User: How can a small helical binder cover a site where tyrosines and aliphatic side chains lie among charged groups and exposed backbone? The target is a transposase IS200-like domain-containing protein from the Bacteroidota/Chlorobiota group.

Target: MAFSISSLWIHIIFSTKNRIPYLSWNVRHDVCSWLKEEAFKNEILIDIVNGVDNHLHVLVKLKTKQSVSEVVKWIKGSSSYYLNKKYNWEPKFSWQNGYAVYSISENQVNETRQYIFNQEKRHSRN

Starting binder: MSEIMMMLESLAVKIDNGYPTDVMKSLVKKNTKAALKEVPDDPDLQKALKKLKRKAKKAKNIHEVQDAVEEAIDSLLDISVEANLRND

Co-folded model of the target and the binder:
Amino acid sequence: MAFSISSLWIHIIFSTKNRIPYLSWNVRHDVCSWLKEEAFKNEILIDIVNGVDNHLHVLVKLKTKQSVSEVVKWIKGSSSYYLNKKYNWEPKFSWQNGYAVYSISENQVNETRQYIFNQEKRHSRN
Amino acid sequence: MSEIMMMLESLAVKIDNGYPTDVMKSLVKKNTKAALKEVPDDPDLQKALKKLKRKAKKAKNIHEVQDAVEEAIDSLLDISVEANLRND
Repeated sequence: MAFSISSLWIHIIFSTKNRIPYLSWNVRHDVCSWLKEEAFKNEILIDIVNGVDNHLHVLVKLKTKQSVSEVVKWIKGSSSYYLNKKYNWEPKFSWQNGYAVYSISENQVNETRQYIFNQEKRHSRN
Repeated sequence: MSEIMMMLESLAVKIDNGYPTDVMKSLVKKNTKAALKEVPDDPDLQKALKKLKRKAKKAKNIHEVQDAVEEAIDSLLDISVEANLRND
């Protein structure tokens, strides 16, 4: 949980190109783990990242000097590069243009985290 | 938009935590009624929320309520992506 009084939380969602289900269970866990660690090295504070086979949810605590568009560009660009380098798909992996983003109030952060955490669980039950 | 999405995610989390069907149907009805008053001039959001209300009313079990809530979340995500593309 955040220790800061300043509360700039965003929930980012973006899909694979044409919602193609590139993100199998193993691929998804690989890129999500990589992304969380790599983002930290780049001063992007990812609280949780998870998703399903064709989209990801990312909960980020923004620093006051970061813009939403720059953070999203980094997250999508770096993960796309990582996936293409590691899995070498044909055609190359890409994210769908665009993204959804929502500001999250401090008192809703825990519920949003739980929602994102449960993404895998909801889909595996069916 | 942010408030509506958080409301829908909160409903999904309550379902995950085992809230019973009748409680969830009542919460969906109450929360969507309130949300519809907040977006009178957005036909796409109005359509998505009205569909959620209808599907939750017809739901016979928690699975059907969950499906209705998740469909509404997907609809709002699509609306948000389209809006962001126009502004970027």

Model: It has to bury nonpolar surface while leaving polar groups with partners or access to water. Every verdict on binding here comes from a calculation, as does every structure, and none is measured.

User: The first step is A12V. The binder's Ala12, in helix 1, rests against the target's Tyr115. What happens?

Model: Predicted binding is essentially unchanged, so the start remains the running best. Valine reaches the target's Arg122 as well as Tyr115, but binder Asp16 loses its hydrogen bond to target Asn118, perhaps cancelling any benefit.

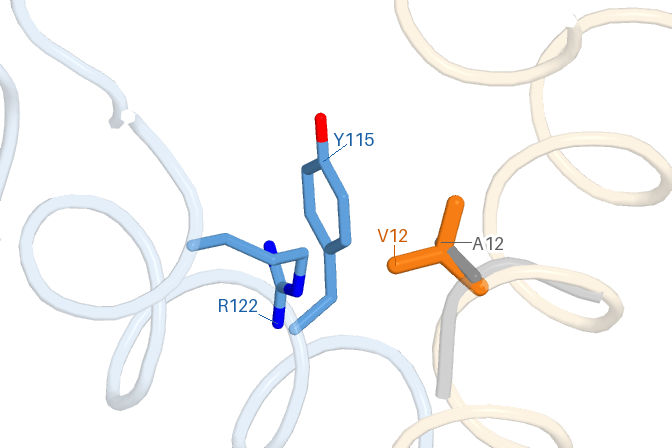
A12V beside Tyr115 and Arg122, with the old side chain gray, the new one orange and target residues blue. Only one of the repeated predictions is pictured each time, with dashes for its possible hydrogen bonds; the text follows the consensus of the predictions, so the two can differ.

User: What about L76V with D88Q? Leu76 in helix 4 grazes target Tyr102, and Asp88, in a loop, has no steady partner.

Model: The pair is predicted to strengthen binding and is carried forward. Val76 makes no lasting contact, while Gln88 brushes target Gly98 and Tyr99. Such faint contacts don't explain the gain, and neither substitution can be credited alone.

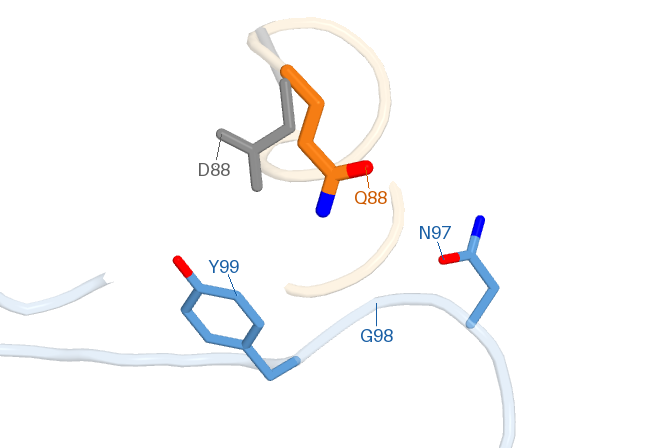
D88Q near target Asn97, Gly98 and Tyr99.

User: And K14N with E70L? Lys14 in helix 1 just reaches target Glu111, while Glu70 in helix 4 lies against target Arg122 and forms a salt bridge with it.

Model: That is a large predicted loss, and neither is kept. The model cannot place this binder reliably, so its contacts are unknown. Removing the arginine's charge partner is a plausible cause, though K14N may contribute.

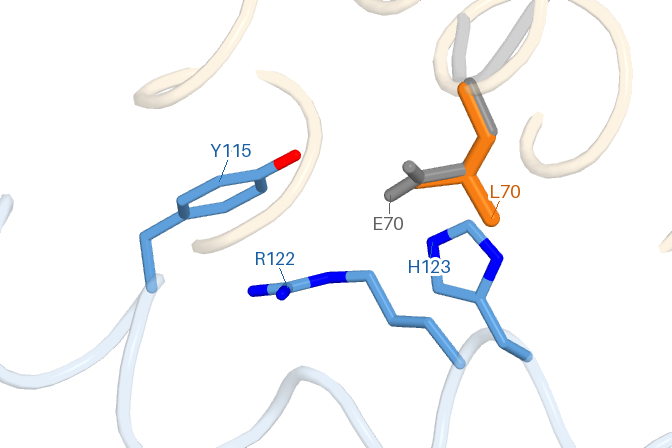
E70L overlaid on the earlier design's pose, near target Tyr115, Arg122 and His123.

User: In helix 1, Glu9 hydrogen-bonds to target His11 and leans on Tyr115. How does E9I fare?

Model: It is strongly favored by the calculation and joins the running best. Ile9 gives up the hydrogen bond but stays against Tyr115. Binder Ser2 and Ser80 gain packing with target Tyr102, and binder Glu70 bonds to Tyr115, although Met6 and Asp16 on the binder lose some packing. A hydrocarbon probably suits this spot because burying a carboxylate beside an aromatic ring is costly.

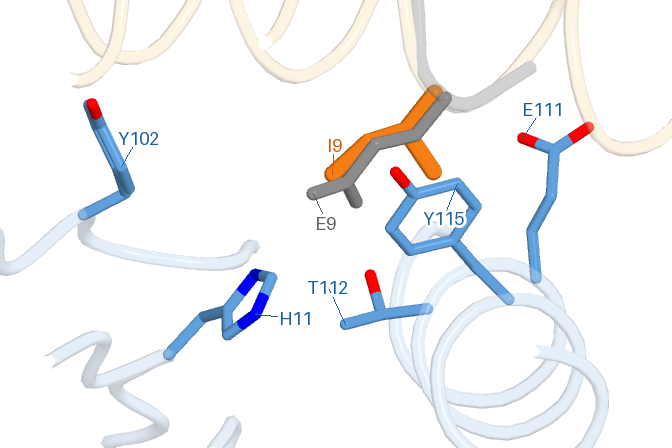
E9I among target His11, Tyr102 and Tyr115.

User: What does L85Y do? Leu85 in helix 4 sits against the target's loop residues Asn97 and Gly98.

Model: It is predicted to weaken binding, so leucine stays. Tyrosine only skims Asn97, suggesting that a rigid ring fits this loop less well.

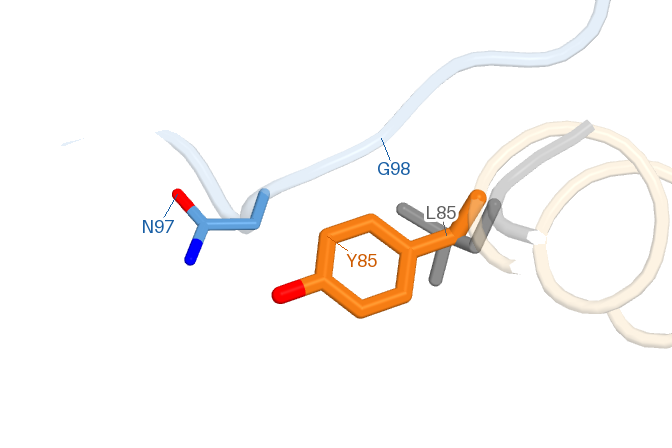
L85Y beside target Asn97 and Gly98.

User: Ser80, also in helix 4, touches target Tyr102 and hydrogen-bonds to it. What about S80Y?

Model: By the model, this variant is much less likely to bind, and it is dropped. Tyr80 contacts target Ala100 and Val101, bonding to the latter's backbone. The link to Tyr102 disappears, as does binder Ser2's bond to the backbone of target Ser103. The ring may be too large for serine's niche.

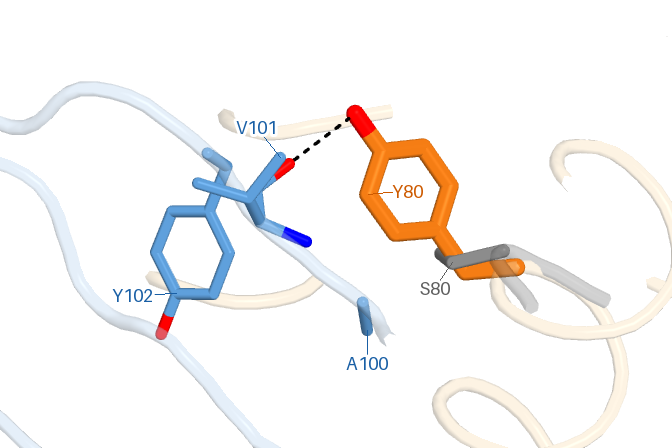
S80Y with target Ala100, Val101 and Tyr102.

User: Val13 in helix 1 nestles among Glu111, Gln114 and Tyr115 on a target helix. How does V13R compare?

Model: It is predicted to destabilize the complex greatly, so valine remains. Arginine meets the same residues, but hydrogen bonds vanish from binder Asn17 to Gln114 and from binder Glu70 to Tyr115. A long, charged side chain may crowd the two helices.

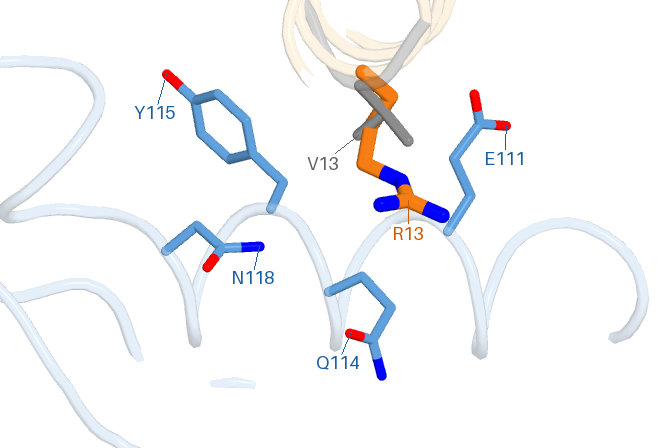
V13R against target Glu111, Gln114 and Tyr115.

User: Suppose V13H replaces that same valine, together with V81W. Val81 in helix 4 lies on target Gly98, Tyr99 and Ala100.

Model: The calculation heavily disfavors the pair, and both valines stay. No dependable arrangement of the complex emerges. Both substitutions add bulk at packed positions, so either or both could be responsible.

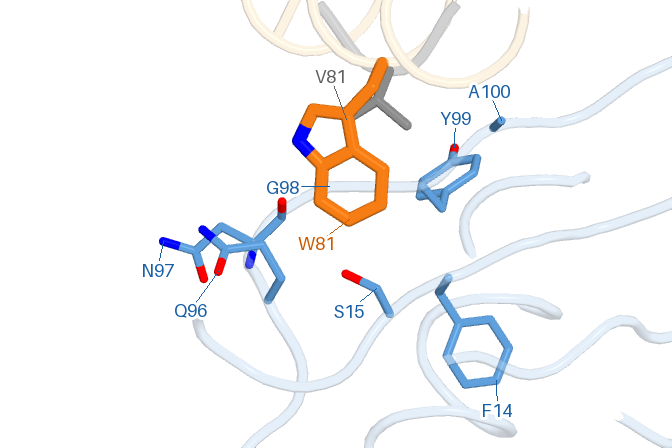
V81W with target residues including Gly98, Tyr99 and Ala100.

User: Binder Ala12 still rests on target Tyr115. What comes of A12W?

Model: A predicted gain makes this the new running best. Trp12 spreads across target Tyr115, Asn118, Lys121 and Arg122. Binder Asp16 switches its salt bridge from Arg122 to Lys121 and bonds to target Gln114. Binder Lys14 pairs with target Glu111, while binder Glu70 loses its bond to Tyr115. The broad indole probably covers surface that valine is too small to span.

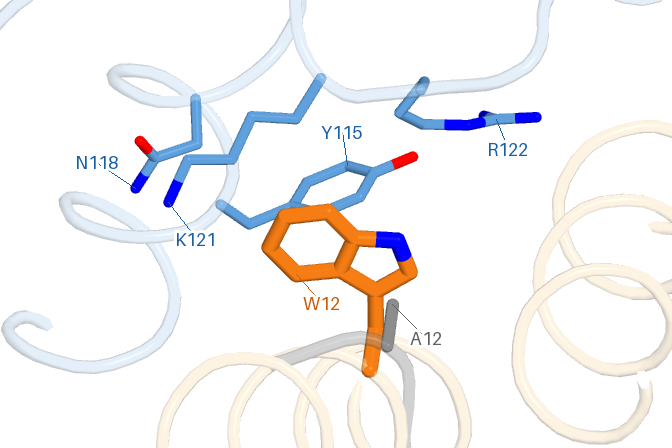
A12W beside target Tyr115, Asn118, Lys121 and Arg122.

User: With Trp12 in place, what about V13Y? Val13 still contacts target Glu111, Gln114 and Tyr115.

Model: Binding is predicted to weaken sharply, and the substitution is discarded. Tyr13 keeps Glu111 and Gln114 and hydrogen-bonds to target Asn110, but leaves Tyr115. Binder Trp12 loses target Lys121 and Arg122, and binder Ser10 loses its bond to Glu111. Extra bulk here seems to displace helix 1.

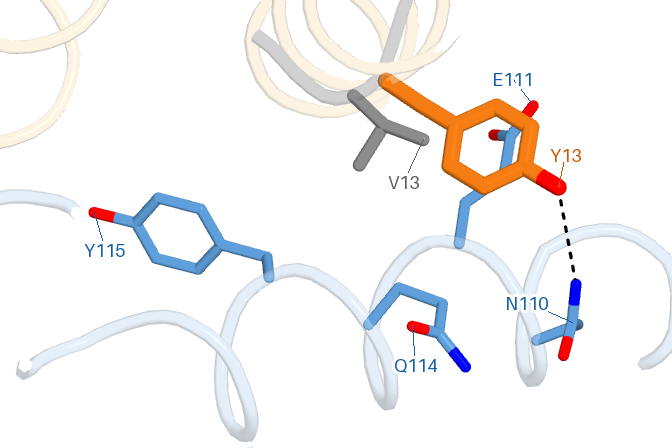
V13Y near target Asn110, Glu111, Gln114 and Tyr115.

User: How about S10T with N84H? Ser10 in helix 1 hydrogen-bonds to target Glu111, and Asn84 in helix 4 to the backbone of target Tyr99.

Model: This step is disfavored by the calculation and is not kept. Both new residues preserve those bonds and add packing on the same partners. Binder Lys14 loses its salt bridge, but the contacts offer no clear explanation.

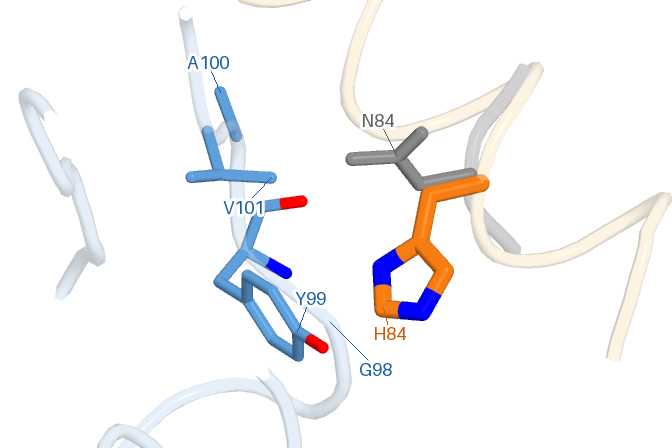
N84H alongside target Gly98, Tyr99 and Ala100.

User: His63 and Asp67 in helix 4 each lightly touch target His123. What follows from H63M with D67E?

Model: The prediction hardly moves, so the running best stands. Met63 settles against His123, while Glu67 only grazes it. Binder Lys14 again loses its salt bridge, which suggests that this pairing is not decisive.

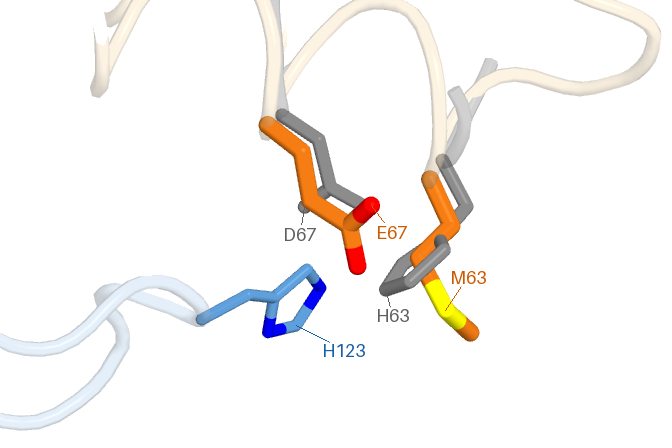
H63M and D67E around target His123.

User: And S80A with L85H? Ser80 bonds to target Tyr102, and Leu85 covers target Asn97 and Gly98.

Model: Together they bring a large predicted loss and are set aside. Ala80 still touches Tyr102 but has no hydroxyl to bond with, and His85 makes only glancing contact with the loop. Binder Ser2 also slips off Tyr102. Both substitutions remove interactions lost in earlier unfavorable variants, so both may matter.

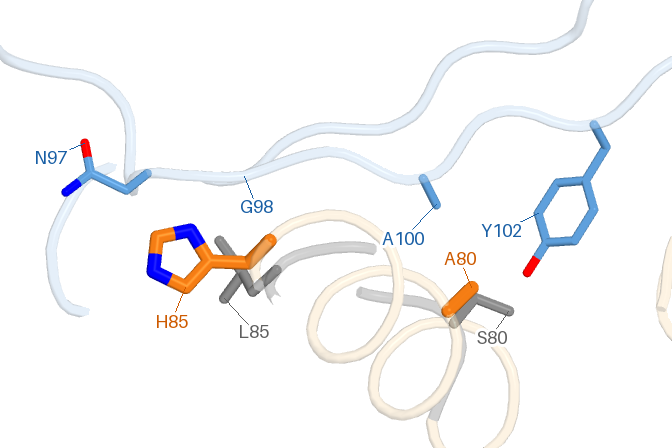
S80A and L85H with target Asn97, Gly98 and Tyr102.

User: Asp16 in helix 1 has a hydrogen bond to target Gln114 and a salt bridge to Lys121. What does D16T change?

Model: By the model, it is about as likely to bind, and aspartate is retained. Thr16 has no steady partner, and binder Glu70 loses its salt bridge to target Arg122. New contacts from binder Gln66 to target Lys121 and His123 may compensate.

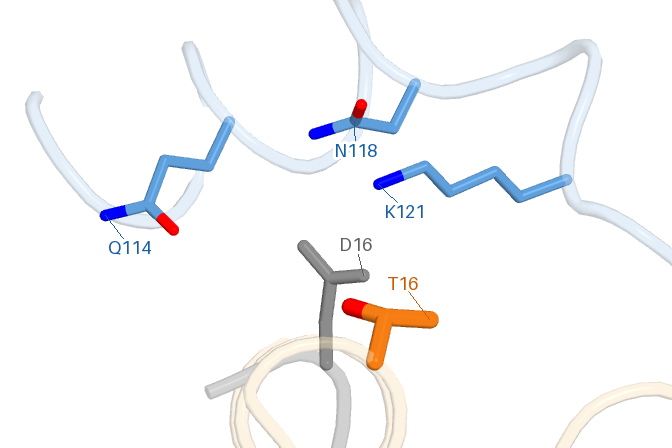
D16T near target Gln114, Asn118 and Lys121.

User: What of M6F with V76I? Met6 in helix 1 lies against target Ile104 and Gln108, and Val76 now brushes target Tyr102.

Model: Computed binding stays about level, and neither is adopted. Phe6 keeps Gln108 and trades Ile104 for target Glu111, possibly an even exchange. Ile76 remains at the fringe of Tyr102.

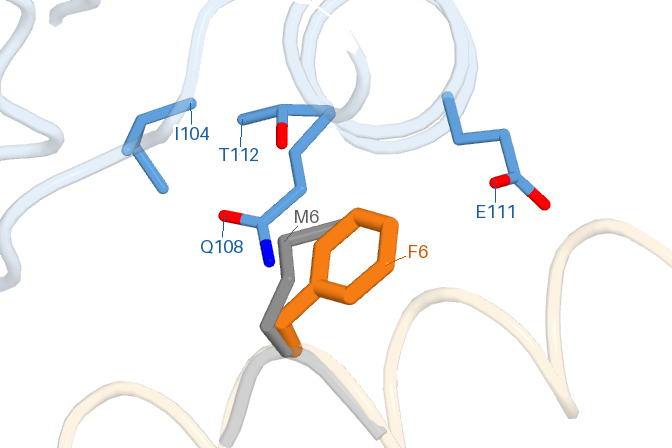
M6F among target Ile104, Gln108 and Glu111.

User: Consider S2Q with N84W. Ser2 in helix 1 touches target Tyr102 and bonds to Ser103's side chain and backbone, while Asn84 bonds to target Tyr99's backbone.

Model: The pair is predicted to destabilize the complex severely and is rejected. Gln2 preserves serine's contacts, whereas Trp84 lies on target Gly98 and Tyr99 without the backbone bond. Losing that bond may be costly, though neither substitution is tested alone.

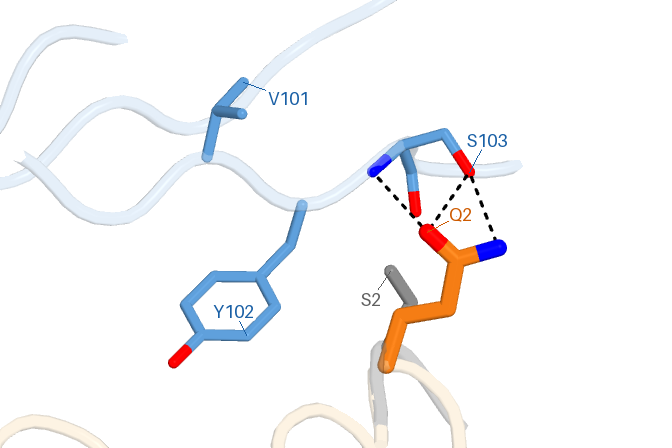
S2Q beside target Val101, Tyr102 and Ser103.

User: Which design ranks highest, and what does this target want from a binder?

Model: The best carries E9I, A12W, L76V and D88Q, a large predicted gain over the start, and its interface is modelled with confidence.

Its sequence is: MSEIMMMLISLWVKIDNGYPTDVMKSLVKKNTKAALKEVPDDPDLQKALKKLKRKAKKAKNIHEVQDAVEEAIDSVLDISVEANLRNQ

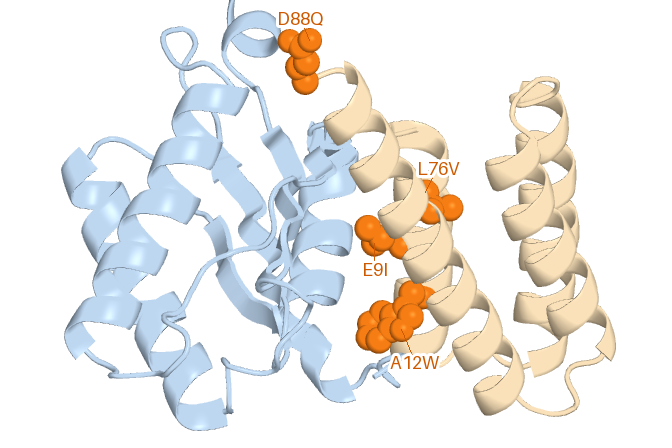
The whole complex, with the target pale blue, the binder pale orange and side chains that differ from the start as orange spheres.

The predictions favor a nonpolar cluster around target Tyr115, formed by the binder's aliphatic Ile9, broad Trp12 and compact Val13, with Ile73 alongside. Along the target stretch from Asn97 to Ser103, they favor keeping the binder's small hydrogen-bonding Ser80 and aliphatic Leu85. Binder Ser2, Val81 and Asn84 also hold this stretch, and Glu70 pairs with target Arg122, but their importance is inferred only from paired substitutions.

Binder positions 6, 16, 63 and 67 appear tolerant of the changes tried. The calculation argues against a carboxylate at 9, larger side chains at 13, and tyrosine at 80 or 85.